The target was a multi-ubiquitin domain-containing protein from Micrococcales bacteria, and the sequence used may be just one of its domains. The binder was a nanobody, aimed at a site made of strands, a helical stretch and the neighbouring loops. Nothing was measured in the lab: every structure and outcome here is a computational prediction.

Target sequence: MSAEASKKPDNPSTYEIVVNGQLKEVPAATVTYASVGAIAFPEHAGNGDITFVITYRKAHEPKEGSLTEGGTVEVKHRGTVFNVTFTRRS

Starting nanobody: QVQLQESGGGLVQPGGSLRLSCAASGRLSSYAEVSWFRQAPGKEREFVATAVLRTGKIFYADSVQGRFTVSRDNAKNTVYLQMNSLKPEDTAVYYCAILGRRSGGGAKFYWGQGTQVTVSS

Residues are numbered sequentially along each chain, not by an antibody scheme. At the start, the nanobody's framework lay against target Pro27 and its surroundings, CDR1 and CDR3 met the helical stretch, and CDR2 reached the loops at target Gly46 and Glu69. Each round changed the reference, meaning the best design so far.

## Round 1: Ala32, Gly106 and Phe109

Changing Ala32 to Pro in CDR1, with Gly106 to Gln and Phe109 to Asp in CDR3, sent computed binding down. Phe109 had rested on target Val26 and Pro27, while the other two only grazed the target. The variant could not be placed with confidence. Putting a charge against a nonpolar patch was a plausible cause, though any of the three could have contributed.

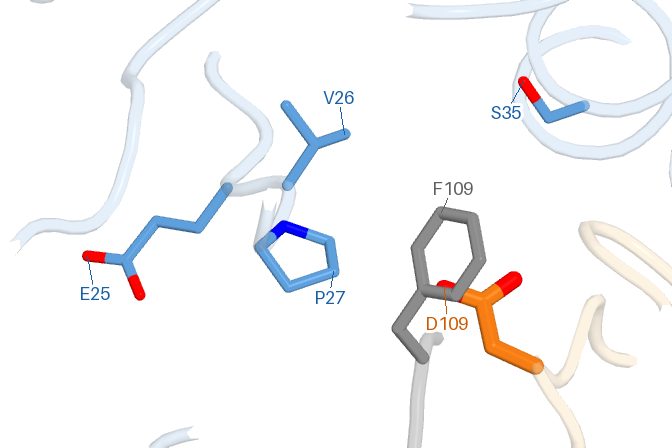
Phe109 to Asp near target Val26 and Pro27, with the old side chain gray, the new one orange and target residues blue. Throughout, dashed lines are the polar contacts of just the one model drawn; a bond that most other predictions lack is treated as absent in the text.

## Round 2: Arg101

Arg101 to Glu, in CDR3, left computed binding about level. The arginine had leaned on target Pro42 and hydrogen-bonded to its backbone, whereas glutamate made no lasting contact. Those interactions apparently counted for little, and the reference stayed.

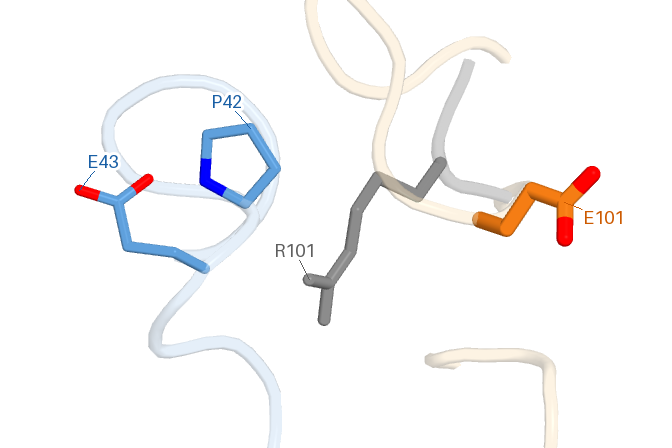
Arg101 to Glu beside target Pro42 and Glu43.

## Round 3: Ala107

With Ala107 to Thr in CDR3, the nanobody was about as likely to bind, by the model. Alanine had brushed target Ala38, Ile39 and Pro42. The larger threonine settled against Pro42, but brought no advantage and was not kept.

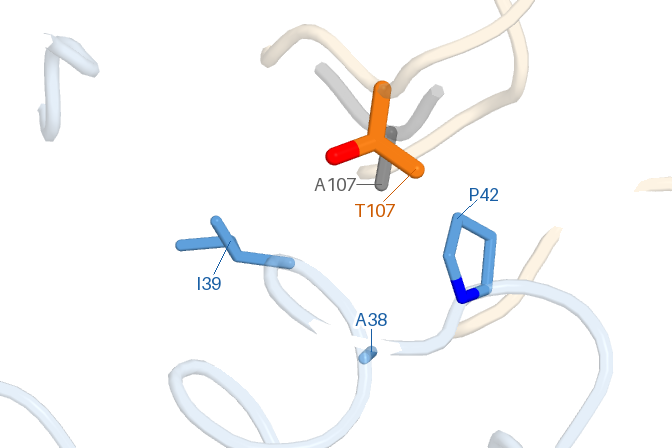
Ala107 to Thr near target Ala38, Ile39 and Pro42.

## Round 4: Phe109

Phe109 to Glu made the nanobody far less likely to bind, by the model. The ring that had covered target Val26 and Pro27 was gone, and no reliable pose emerged. This single change suggested that the patch suited a nonpolar surface much better than a carboxylate, which is costly to strip of water.

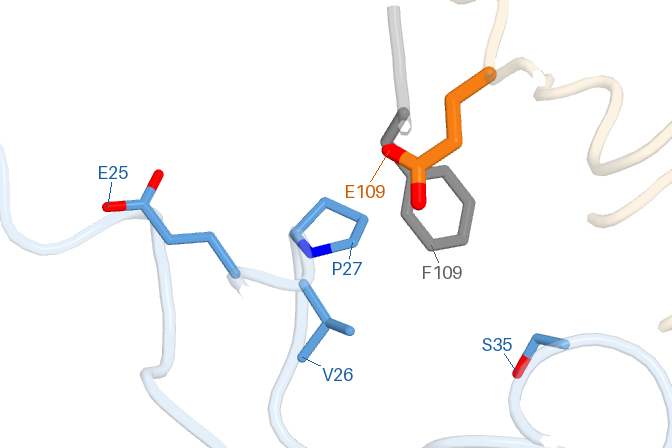
Phe109 to Glu near target Glu25, Val26 and Pro27.

## Round 5: Thr55

Thr55 to Ser, in CDR2, raised computed binding sharply. Threonine had held no stable contact, but serine nestled against target Gly46, and the backbone of binder Gly105 gained a hydrogen bond to target Lys24. Removing a methyl group may have let CDR2 sit closer to the target's loop. This design became the reference.

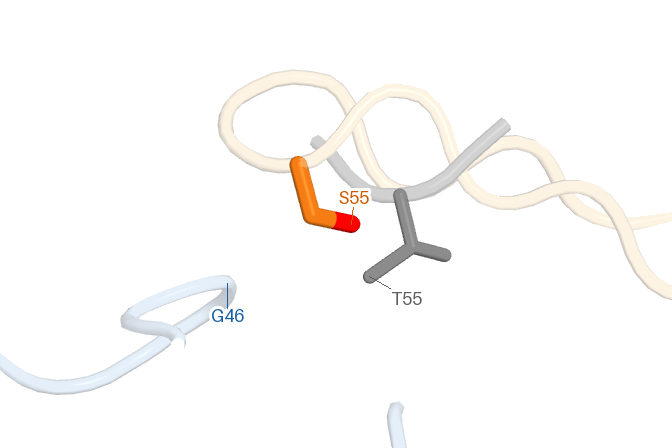
Thr55 to Ser beside target Gly46.

## Round 6: Ser30 and Phe109

Ser30 to Asp in CDR1, together with Phe109 to Trp, made binding more likely, by the model. Binder position 30 had no regular contact before or after. Tryptophan kept an aromatic face on target Pro27 and hydrogen-bonded to the backbone of target Glu25, something phenylalanine's ring cannot do. Binder Ala107 also came to rest on target Ile39. The contacts pointed to tryptophan, although it was not tested alone, and both changes were carried forward.

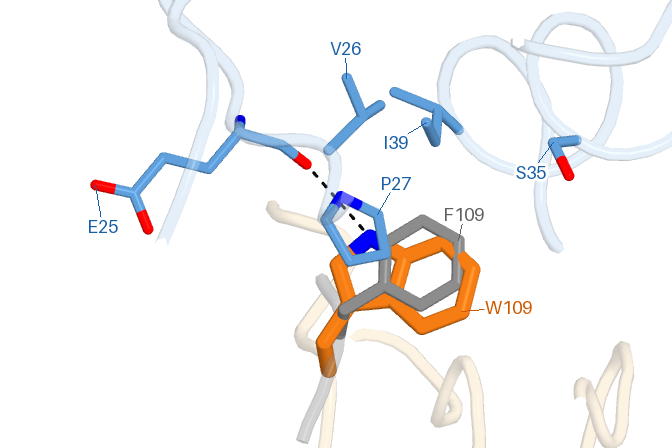
Phe109 to Trp near target Glu25, Val26 and Pro27.

## Round 7: Leu99 and Ala107

After Leu99 to Tyr and Ala107 to Met, both in CDR3, computed binding fell steeply. Both original residues had touched target Ile39. Tyrosine spread over Ala38 and Ile39, and methionine met Pro42, but binder Arg45 lost target Ser13 and binder Arg54 lost target Asn47. The added bulk may have disturbed the wider fit.

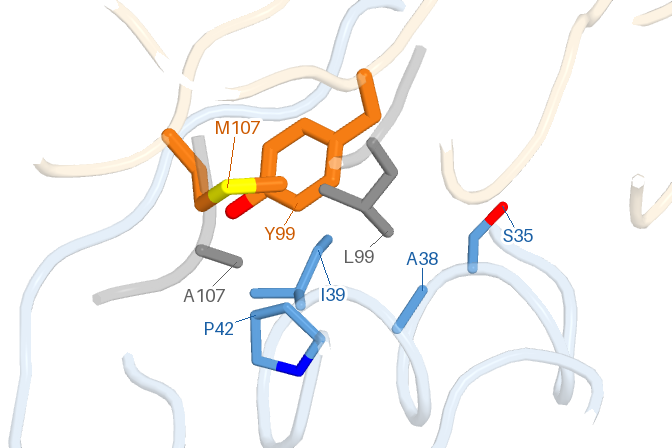
Leu99 to Tyr and Ala107 to Met near target Ala38, Ile39 and Pro42.

## Round 8: Ser55 and Gly105

Ser55 back to Thr, paired with Gly105 to Asn in CDR3, lowered computed binding. Asparagine lost the glycine's light touch on target Lys24, and binder Arg54 left target Asn47. The result agreed with round 5, though either change could have mattered. Threonine still touched target Gly46, so that contact alone did not explain serine's advantage.

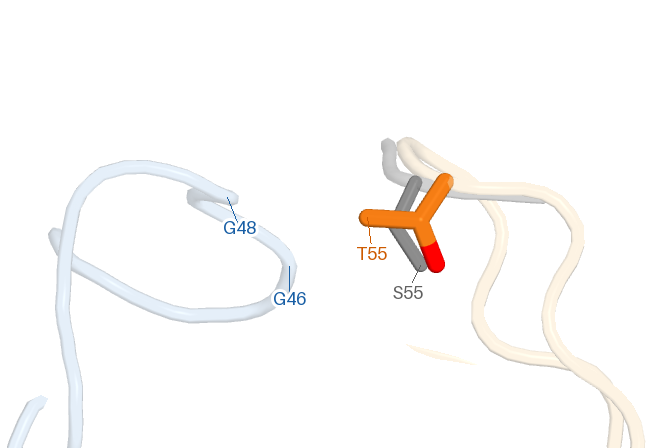
Ser55 to Thr near target Gly46 and Gly48.

## Round 9: Ala32 and Ala107

Ala32 to Val and Ala107 to Ile left the odds of binding much the same, by the model. Valine met target Ala34 and Ala38, and isoleucine extended from target Ile39 to Ala38 and Pro42. The pose shifted, and binder Glu33 traded a hydrogen bond to target Ser35 for one to target Thr32. Gains and losses seemed to cancel, and neither change was kept.

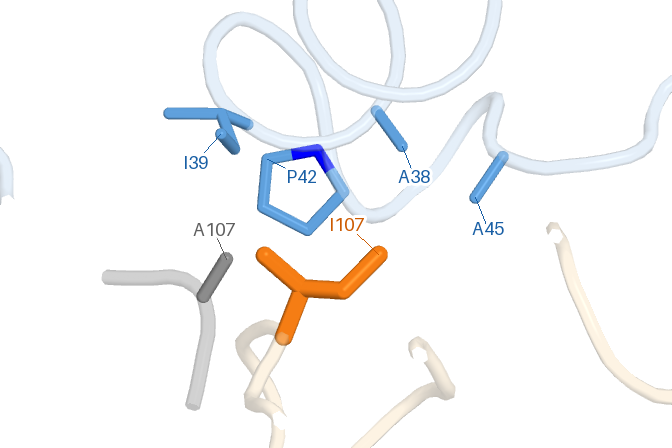
Ala107 to Ile near target Ala38, Ile39 and Pro42.

## Round 10: Arg54 and Gly106

Arg54 to Trp in CDR2 and Gly106 to Pro in CDR3 left the nanobody much less likely to bind, by the model. Arginine had lain along target Gly46 and Asn47; tryptophan kept only Gly46, and binder Ser55 lost its own contact there. Proline merely skimmed target Lys24 and Pro42, while binder Leu99 slid from target Ile39 to Ala38. Either a bulky ring or a stiffer loop could have been responsible.

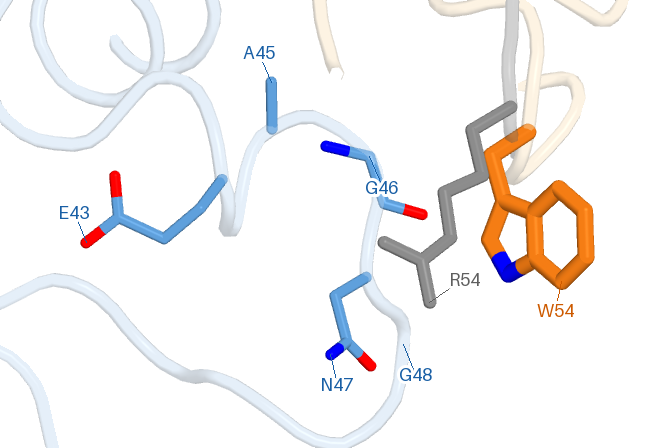
Arg54 to Trp beside target Gly46 and Asn47.

## Round 11: Lys108

Computed binding dropped with Lys108 to Tyr in CDR3. Neither side chain stayed in touch with the target, so the contacts did not explain the decline.

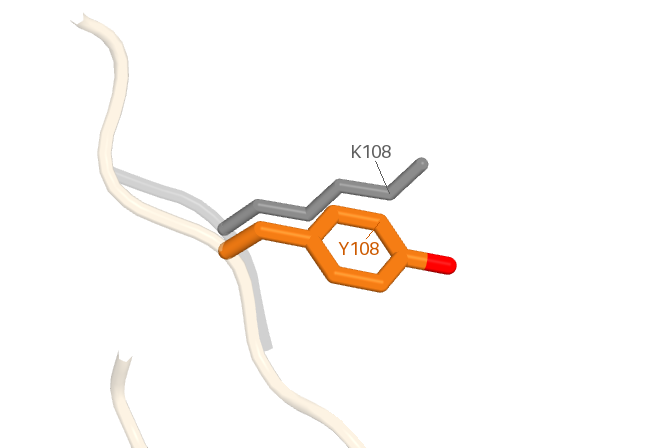
Lys108 to Tyr, with no target residue close enough to be drawn.

## Round 12: Thr50 and Lys57

Thr50 to Pro and Lys57 to Val, both in CDR2, took computed binding down a long way. Position 50 only brushed target Thr32 either way, but valine could not replace the lysine's salt bridge with target Glu69. Binder Glu33 also lost a hydrogen bond to target Ser35. The missing charge pair was a likely cost, though proline may also have strained the backbone.

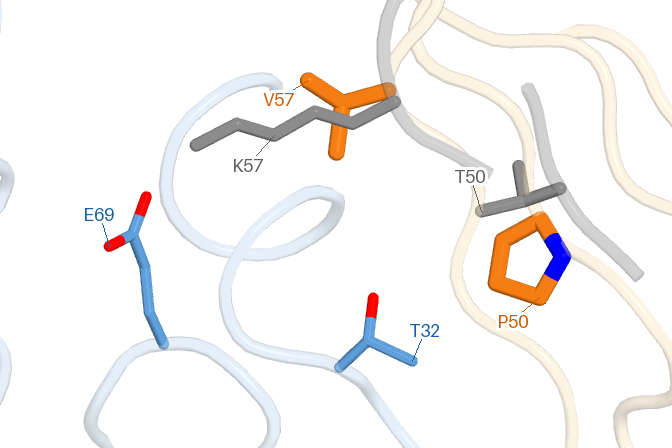
Lys57 to Val and Thr50 to Pro near target Glu69 and Thr32.

## Round 13: Ser55

Ser55 to Ile made binding far less likely, by the model. Isoleucine left target Gly46 and scarcely reached Gly48. Farther away, binder Leu99 lost target Ile39, and binder Trp109 lost its hydrogen bond to target Glu25. Both isoleucine and threonine branch close to the backbone, and both fared worse than serine, suggesting a tight space.

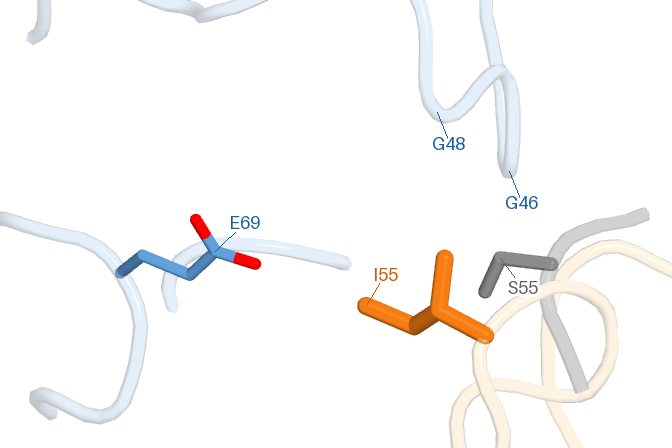
Ser55 to Ile near target Gly46 and Gly48.

## Round 14: Glu33, Lys57 and Trp109

Glu33 to Leu in CDR1, Lys57 to Tyr and Trp109 to Val together reduced computed binding. Leucine touched target Ser35 and Ala38 but could not make the glutamate's hydrogen bonds to Ser35. Tyrosine gave up the salt bridge to target Glu69, and the small valine lost both the Glu25 hydrogen bond and the hold on target Pro27. The pose moved, and no single loss could be blamed.

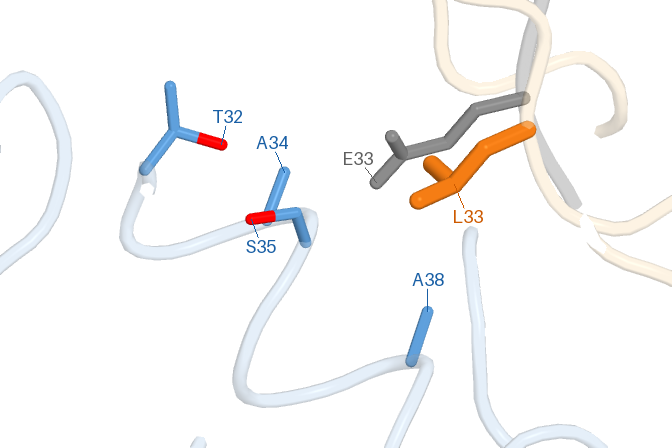
Glu33 to Leu near target Ser35 and Ala38.

## Round 15: Ala32, Leu53 and Gly100

With Ala32 to Leu, Leu53 to Ile in CDR2 and Gly100 to Thr in CDR3, computed binding went up. Leu32 reached target Pro42 and Ala45, where alanine had only grazed Ala38 and Ala45. Positions 53 and 100 stayed off the target. Binder Arg45 gained backbone hydrogen bonds with target Tyr15 and Ala29, although Glu33 and Trp109 each lost a hydrogen bond. Leucine's reach may have helped, but its effect was not isolated. All three changes entered the reference.

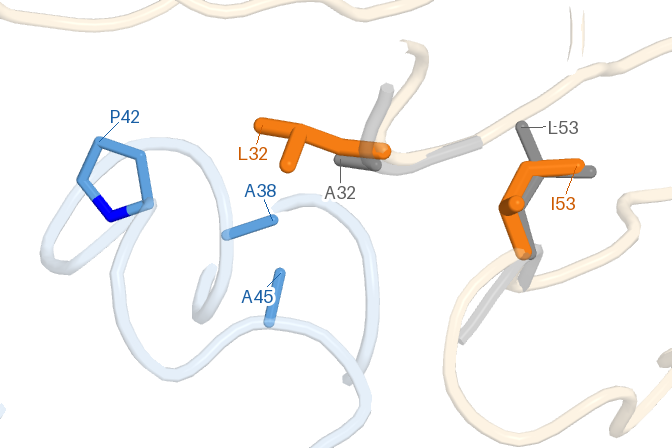
Ala32 to Leu and Leu53 to Ile, shown with target Ala38, Pro42 and Ala45.

## Round 16: Arg102 and Lys108

Arg102 to Asp and Lys108 to Tyr, both in CDR3, hardly moved computed binding. Neither original residue had a steady partner. Aspartate formed a salt bridge with target Lys7 and tyrosine brushed target Lys24, while binder Arg101 lost target Glu43. The new charge pair brought no net gain, and the reference stood.

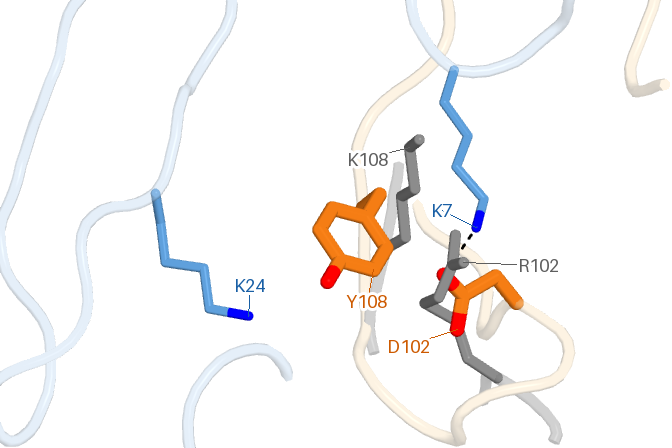
Arg102 to Asp and Lys108 to Tyr near target Lys7 and Lys24.

## Round 17: Arg102

Arg102 to Asp alone was neither more nor less likely to bind, by the model. This time aspartate only grazed target Lys24, with no bridge to Lys7, suggesting that the earlier pairing was fragile. The change was not kept.

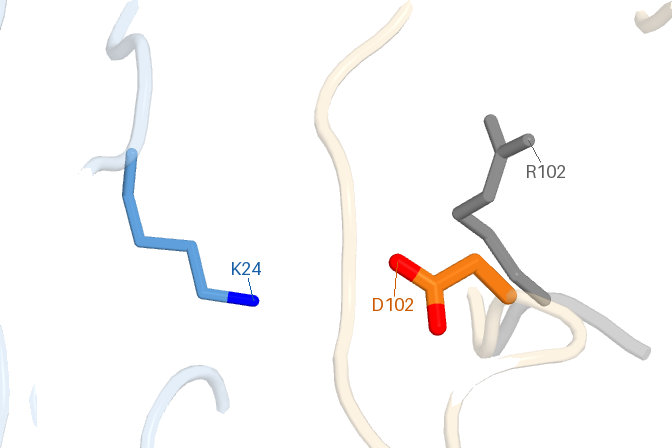
Arg102 to Asp near target Lys24.

## The final design

The best design came from round 15. It carried Ser30 to Asp, Ala32 to Leu, Leu53 to Ile, Thr55 to Ser, Gly100 to Thr and Phe109 to Trp. By the model, it was far more likely to bind than the start, and its interface was predicted with confidence.

Final nanobody: QVQLQESGGGLVQPGGSLRLSCAASGRLSDYLEVSWFRQAPGKEREFVATAVIRSGKIFYADSVQGRFTVSRDNAKNTVYLQMNSLKPEDTAVYYCAILTRRSGGGAKWYWGQGTQVTVSS

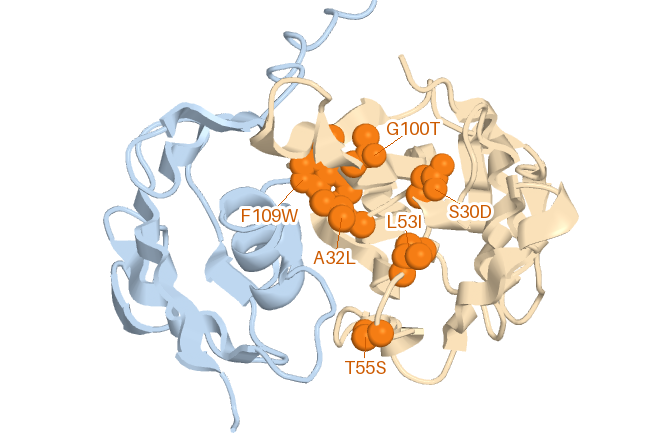
The final complex, with the target pale blue, the binder pale orange and side chains that differ from the start as orange spheres.

## What this target wants

The predictions favored an aromatic residue at binder position 109, over target Val26 and Pro27, and a small serine at 55, against target Gly46. Framework residues Phe37 and Trp111 also covered target Pro27, while Glu44 and Arg45 supplied hydrogen bonds around target Tyr15, though these four were never varied.

Evidence from combined changes supported a positive Lys57 opposite target Glu69, a hydrogen-bonding Glu33 at target Ser35, and Arg54 along target Gly46 and Asn47. It also favored medium-sized nonpolar residues along the helical stretch, with binder Leu32 on target Pro42 and binder Leu99 on target Ile39.

The clearest things to avoid, by the model, were an acid at 109 and a branched side chain at 55. Every design that introduced a proline also fared worse, though always alongside other changes, as did the one that enlarged 99 and 107 together. Extra contacts alone did not reliably raise computed binding.